Student: A phenylalanine sits in a loop at this site, with prolines and glutamines in other loops. The target is a DUF523 domain-containing protein from Gammaproteobacteria, possibly just one domain of it: MKKENYQLLISACLFGERVRYDAKLNKLEHTLLQQWINEDIVLPVCPEVIGGLPTPRAPAEIMTNGTIQTVQQEDVSEAFHRGAQKTLAIALKHGIKIAILTERSPSCGSSNIYNGEFSNTLIEGQGITTQLLRNNGILVFNQFQLEEVQKHLSFSQKLP

The starting design is an 83-residue helical minibinder: GEEEEFLRSPAKRRRMFRAMRRNYGEDARELIREFRRRARRGESVEEAVEQLRRRMERRGDDYLRDWFLLMMEQLFRAAARRQ

In silico complex, binder last:
Amino acid sequence: MKKENYQLLISACLFGERVRYDAKLNKLEHTLLQQWINEDIVLPVCPEVIGGLPTPRAPAEIMTNGTIQTVQQEDVSEAFHRGAQKTLAIALKHGIKIAILTERSPSCGSSNIYNGEFSNTLIEGQGITTQLLRNNGILVFNQFQLEEVQKHLSFSQKLP
Amino acid sequence: GEEEEFLRSPAKRRRMFRAMRRNYGEDARELIREFRRRARRGESVEEAVEQLRRRMERRGDDYLRDWFLLMMEQLFRAAARRQ
Repeated sequence: MKKENYQLLISACLFGERVRYDAKLNKLEHTLLQQWINEDIVLPVCPEVIGGLPTPRAPAEIMTNGTIQTVQQEDVSEAFHRGAQKTLAIALKHGIKIAILTERSPSCGSSNIYNGEFSNTLIEGQGITTQLLRNNGILVFNQFQLEEVQKHLSFSQKLP
Repeated sequence: GEEEEFLRSPAKRRRMFRAMRRNYGEDARELIREFRRRARRGESVEEAVEQLRRRMERRGDDYLRDWFLLMMEQLFRAAARRQ
């Protein structure tokens, strides 16, 4: 059996998996990402899917009271938290210290999330999975920060 | 799954209709009535969805728009089957 050597956890939609709420592909096209995929160091995870949510699904936002609701007014908080915990467990199992998560997502947003009013309005904030990973010492970047990720990978490779 | 449950649930349709009016000023029931009239003249579901997309156009990425269009497409197809 080939031994895995994962160094990066990445949102599965950026890897090219059909896991988005609208079932569309959102594969990230970037030379660094392709390089890391070719090196077999990338582990794709969709926290919402592993938390039990279907594809497709109604869009969700984090409410001001902290719950996570869909535009259909369904409470999906438990699934989001379950997905975050499973994502952390996967990262810890593989010794992964760096994640690249999709910006604006209520699970994965690293700097911006939607404001909970379903009005296409961004605010500063972090998704549920991002918060949990960062609280556990994992660096979280978004799809616009791959050069920054490369710097951290190069530094880690210099250590014994 | 989701599309079938949406079509079978008046409560889910009402919530979607309210959200669509709130976000885009569109009345889904009127859109369905308009589609029925235009479908008799040969308008396809695909043409109706594209026209609605143009009416719902906003700035940049609009993650809500694509979901509303997916649900409206299902309603247009259901209306076309009843004709």

How do they fit together?

Tutor: That phenylalanine is target Phe118, which, along with target Pro59, lies against binder Leu64. The binder makes contact mainly through its second and fifth helices. All structures here are computed, and so is every verdict on whether binding rises, falls or holds. Each trial makes swaps in the binder and is compared with the parent sequence, the best design so far.

Student: What do Tyr63→His and Leu70→Met do, both in the fifth helix?

Tutor: Tyr63 rests against target Tyr21, Pro59, Glu61 and Tyr114 and hydrogen-bonds to Glu61, while Leu70 has no steady contact. The pair is predicted to strengthen binding and enters the parent sequence. His63 retains only target Tyr21, but Met70 reaches target Pro56. Flexible, nonpolar methionine may suit that proline ring, though neither swap can claim the credit alone.

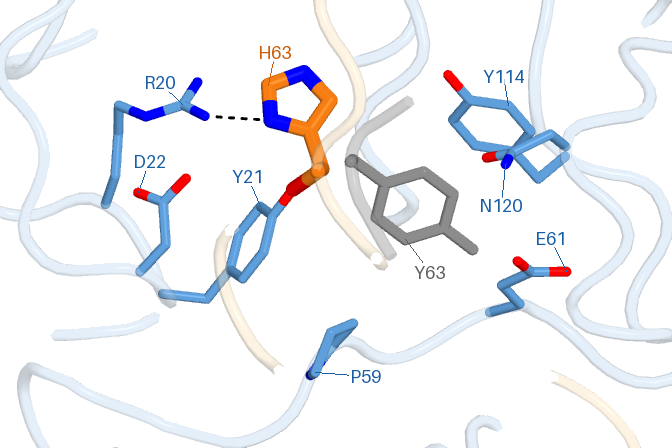
Tyr63→His near target Tyr21, Pro59, Glu61 and Tyr114, with the old side chain gray, the new one orange and target residues blue. The close-ups each come from a single predicted structure, whose polar contacts are dashed; the text goes by what most predictions agree on, which may be fewer bonds.

Student: And Leu7→Ala, Ala19→Leu and Asp66→Ile?

Tutor: Leu7 makes no lasting contact, Ala19 grazes target Val71 and Phe118, and Asp66 sits near the like-charged target Asp22. The set is disfavored by the calculation. Leu19 still only grazes, and Ile66 just brushes target Arg20. Removing a repulsion ought to be useful, so the contacts leave this loss unexplained.

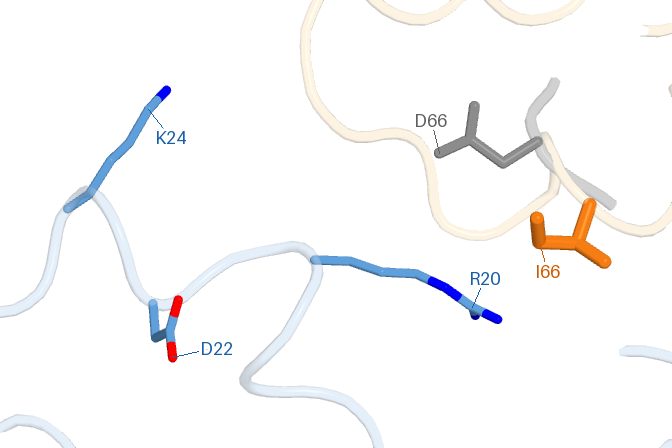
Asp66→Ile beside target Arg20, Asp22 and Lys24.

Student: How about Glu2→Leu with Trp67→Tyr?

Tutor: Glu2, in the first helix, has no steady partner in this parent. Trp67 covers target Ala58, Pro59, Val71 and Gln72. These swaps are expected to help, and both are kept. Leu2 settles on target Pro56 and Arg57, while Tyr67 keeps the nonpolar contacts and hydrogen-bonds to Gln72. Binder Lys12 and Arg15 also gain bonds to that glutamine. Added packing and added bonding could both contribute.

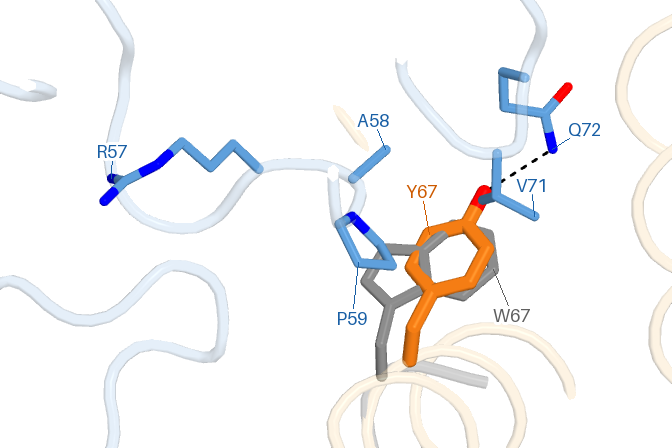
Trp67→Tyr among target Ala58, Pro59, Val71 and Gln72.

Student: What happens with Arg22→Gln and Leu64→Ala?

Tutor: Arg22, in the second helix, skims target Glu117 and Phe118, and Leu64 sits against Pro59 and Phe118. Binding is predicted to weaken sharply, with no reliable placement for the binder. Alanine is probably too short to span those target rings, although the lost charge at 22 may matter too.

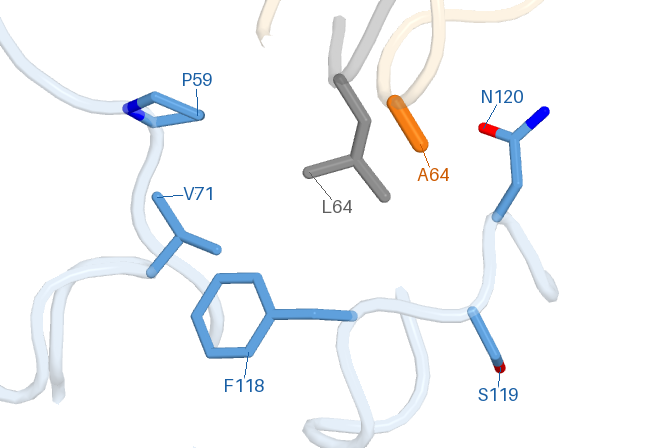
Leu64→Ala near target Pro59, Val71 and Phe118.

Student: And Leu64→His, together with Asp62→Glu?

Tutor: Leu64 has those same ring contacts, and Asp62 hydrogen-bonds to target Asn120. This is strongly disfavored by the calculation, and again no trustworthy complex emerges. Taken with alanine, it suggests that position 64 needs both bulk and nonpolar character, though each trial includes another swap.

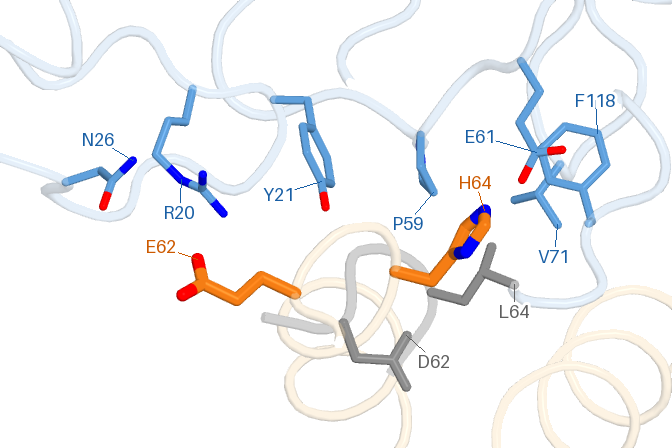
Leu64→His and Asp62→Glu, with target Tyr21, Pro59, Glu61 and Phe118.

Student: What about Arg15→Ser and Asp66→Tyr?

Tutor: From the second helix, Arg15 hydrogen-bonds to the backbone and side chain of target Gln72 and lies along Gln72 and Gln73. Asp66 has no stable contact. The pair is expected to hurt badly, leaving the binding arrangement uncertain. Serine presumably lacks the reach to replace arginine's bonds.

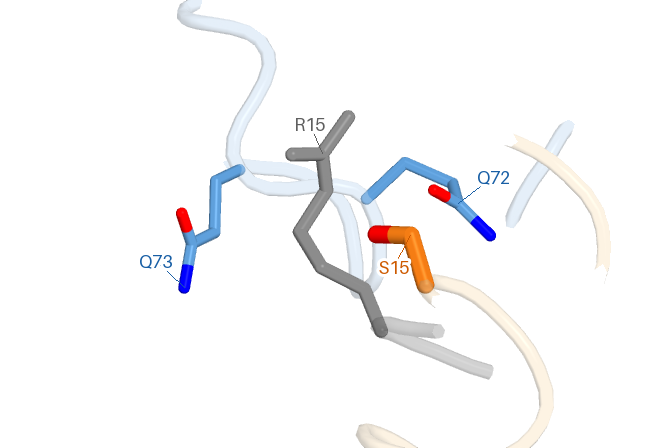
Arg15→Ser beside target Gln72 and Gln73.

Student: How do Tyr67→Trp and Ala80→Leu fare?

Tutor: Tyr67 covers target Ala58, Pro59 and Val71 and bonds to Gln72, while Ala80 has no regular partner. They are predicted to diminish binding. Trp67 adds a bond to the backbone of target Arg57, and Leu80 finds nothing. Meanwhile binder Arg15 loses its bonds to target Gln72, which may outweigh the gain.

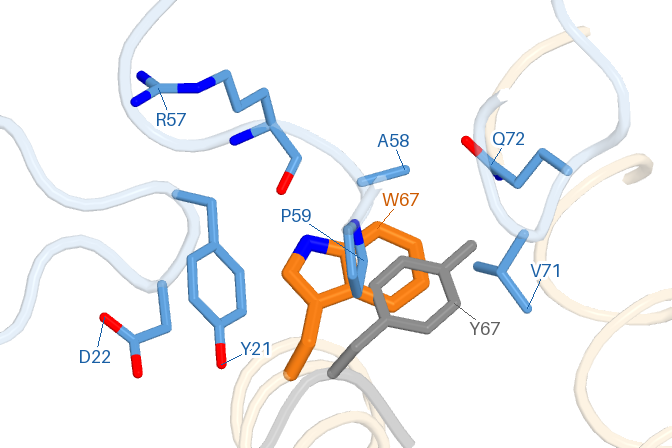
Tyr67→Trp near target Arg57, Ala58, Pro59, Val71 and Gln72.

Student: Suppose Tyr67→Trp comes with His63→Tyr.

Tutor: Tyr67 sits as before, and in this parent His63 touches target Pro59 and Tyr114 and bonds to Glu61. The combination is expected to hurt. Tyr63 keeps those contacts and Trp67 again bonds to the target's Arg57 backbone, but binder Lys12 and Arg15 lose part of their hold on target Gln72 and Gln73. That looser hold is a plausible cause.

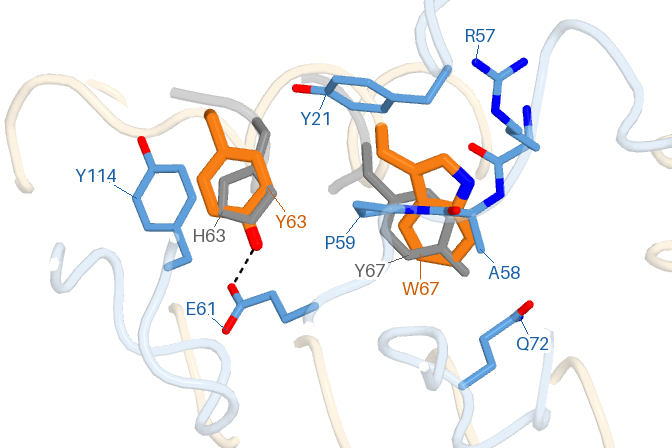
Tyr67→Trp and His63→Tyr, with target Arg57, Pro59, Glu61, Gln72 and Tyr114.

Student: What of Leu2→Met, Glu3→Gln and Arg15→Lys?

Tutor: Leu2 leans on target Pro56 and Arg57, Glu3 has no steady contact, and Arg15 holds target Gln72 and Gln73. A steep drop in binding is predicted, and the binder cannot be placed with confidence. Lysine preserves the charge but lacks arginine's broad hydrogen-bonding head. That may be the problem, though the other swaps could share the blame.

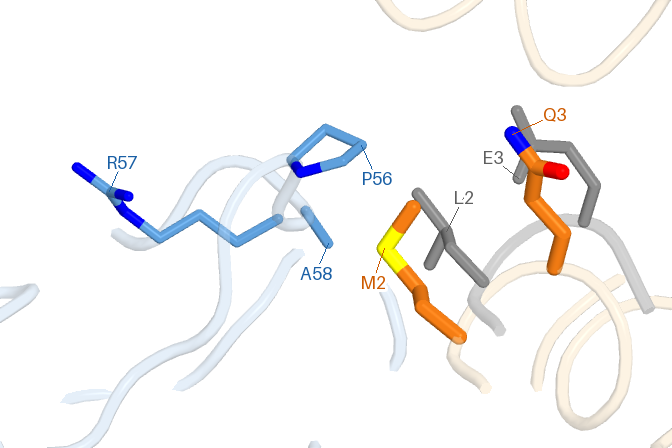
Leu2→Met and Glu3→Gln beside target Pro56, Arg57 and Ala58.

Student: And Arg22→Lys, Tyr67→Trp and Phe68→Met?

Tutor: Arg22 only skims target Glu117 and Phe118, Tyr67 has its usual patch, and Phe68 makes no lasting contact. The trio is predicted to boost binding and becomes the parent sequence. Lys22 bonds to the target's Glu117 backbone, Trp67 covers Ala58, Pro59, Val71 and Gln72, and Met68 stays clear of the target. This time binder Arg15 shows no loss of contact, so tryptophan's value seems to depend on the swaps around it.

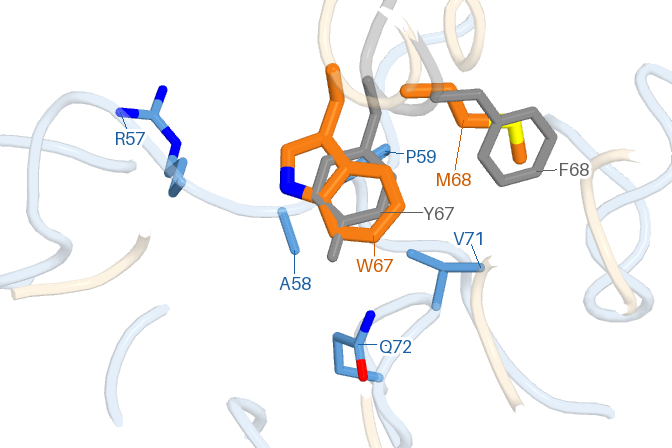
Tyr67→Trp and Phe68→Met near target Ala58, Pro59, Val71 and Gln72.

Student: What do Leu2→Pro and Asn23→Leu bring?

Tutor: Leu2 rests on target Pro56 and Arg57. Asn23, in the second helix, bonds to the backbone of target Phe118 and touches Ser119. The swaps are heavily disfavored by the calculation. Pro2 merely brushes target Pro54 and Pro56, and Leu23 keeps Ser119, but its side chain cannot hydrogen-bond. Binder Lys12 and Lys22 also lose bonds, suggesting that the second helix sits less securely.

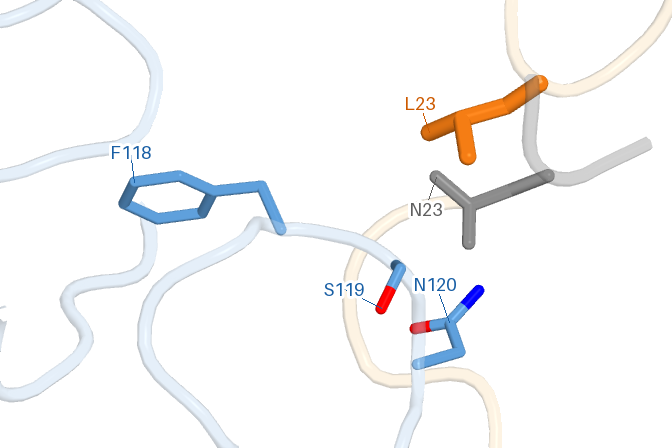
Asn23→Leu beside target Phe118, Ser119 and Asn120.

Student: How about Arg15→Phe, Asp61→Pro and Asp62→Leu?

Tutor: Arg15 holds target Gln72 and Gln73. Binder Asp61, in a loop, forms a salt bridge with target Arg104, and Asp62 bonds to target Asn120. These are predicted to weaken binding greatly, and no dependable complex results. All the new side chains are nonpolar, so they probably forfeit those polar links.

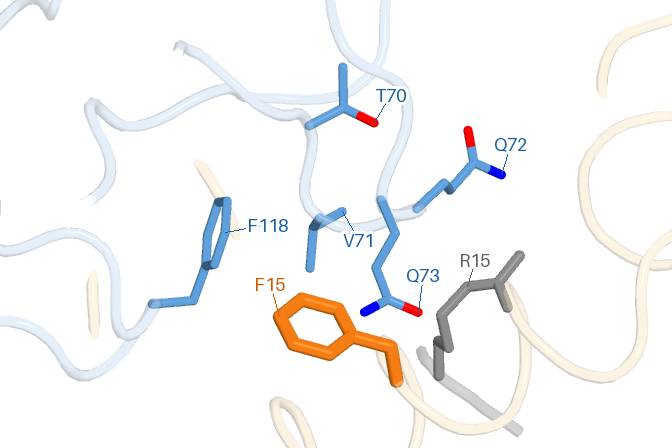
Arg15→Phe near target Val71, Gln72 and Gln73.

Student: And His63→Met, Trp67→Met and Met70→Leu?

Tutor: His63 bonds to target Glu61 and touches Tyr114, Trp67 covers the patch around target Pro59 and Val71, and Met70 meets target Pro56. This is expected to hurt severely, with the binder's position left unresolved. Methionines may be poor substitutes for flat rings on this surface, but the three effects cannot be separated.

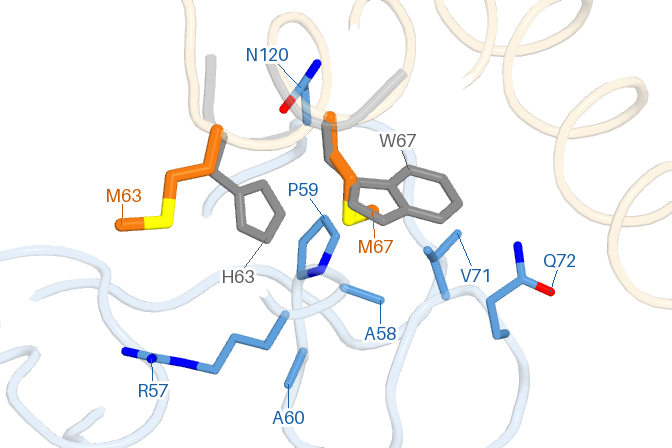
His63→Met and Trp67→Met, with target Arg57, Ala58, Pro59, Val71 and Gln72.

Student: What happens with Ile32→Leu, Asp61→Asn and Gln74→Ala?

Tutor: Only Asp61 engages the target steadily, through its salt bridge to Arg104. The set is favored by the calculation and carried forward. Asn61 gives up the bridge, lies against target Tyr114 and makes backbone hydrogen bonds with Tyr114 and Asn120. Binder Gly60 also bonds to Tyr114, and Asn23 to Asn120, while His63 leaves target Glu61 and Tyr114 for the Arg57 backbone. A better-seated loop is a likely reason, although Leu32 and Ala74 could act indirectly.

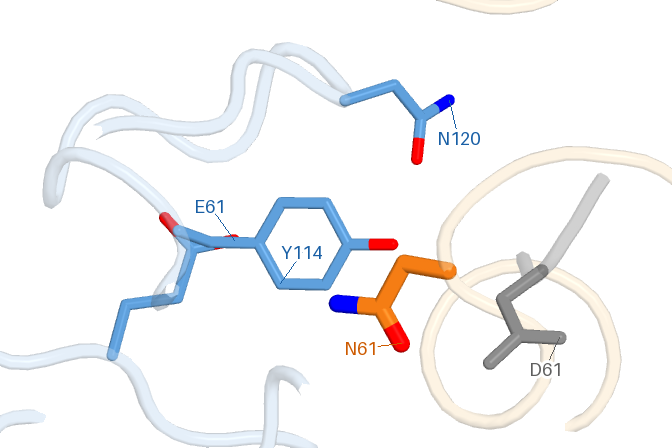
Asp61→Asn near target Glu61, Tyr114 and Asn120.

Student: And Arg15→Tyr with Asn61→Ser?

Tutor: Arg15 grips target Gln72 and Gln73, and Asn61 has its links to target Tyr114 and Asn120. Binding is predicted to diminish drastically, and the docking becomes unreliable. Serine may disturb the loop, but every replacement of Arg15 accompanies a large loss, which points to the arginine without isolating it.

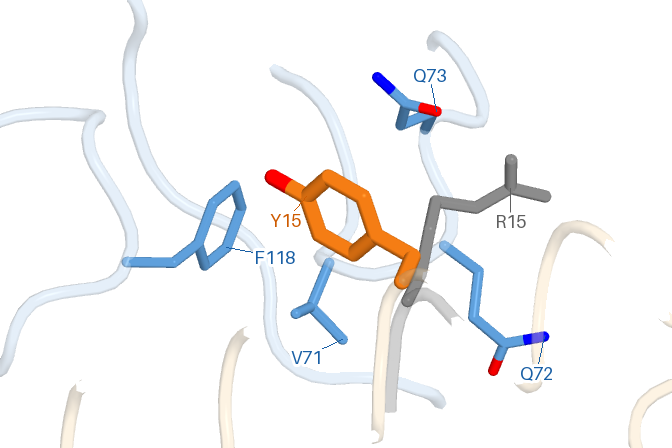
Arg15→Tyr beside target Val71, Gln72, Gln73 and Phe118.

Student: Which design comes out best overall?

Tutor: The one from the Ile32→Leu, Asp61→Asn and Gln74→Ala trial. It is predicted to bind far more strongly than the start, with a confidently modelled interface: GLEEEFLRSPAKRRRMFRAMRKNYGEDARELLREFRRRARRGESVEEAVEQLRRRMERRGNDHLRDWMLMMMEALFRAAARRQ

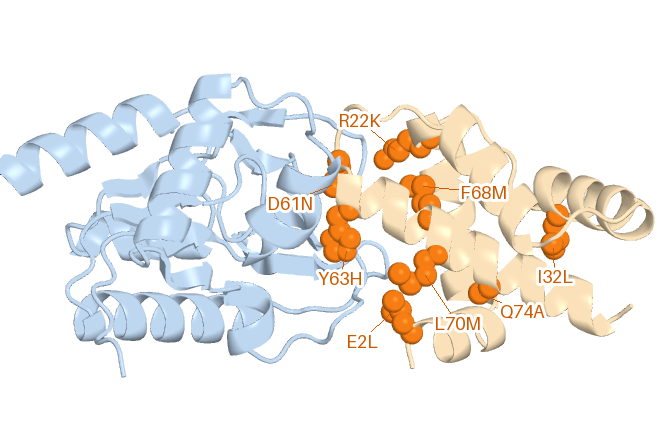
The whole final complex, with the target pale blue, the binder pale orange and side chains that differ from the start as orange spheres.

Student: So what does this target want from a binder?

Tutor: The predictions favor nonpolar cover for its proline-bearing loop: binder Leu2 and Met70 on target Pro56, Leu64 between Pro59 and Phe118, and an aromatic ring at 67 over Ala58, Pro59 and Val71. That ring can be tryptophan or tyrosine, depending on the other swaps.

Around this patch they favor hydrogen bonds, often involving backbone. Binder Arg15 and Lys12 hold target Gln72, Lys22 and Asn23 hold the target's Glu117 to Asn120 loop, Asn61 meets target Tyr114 and Asn120, and His63 meets target Arg57.

They argue against replacing Arg15, even with lysine, against a small or polar residue at 64, and against proline at 2, leucine at 23 or methionines at 63 and 67. Since the swaps come in groups, each of these preferences is an inference.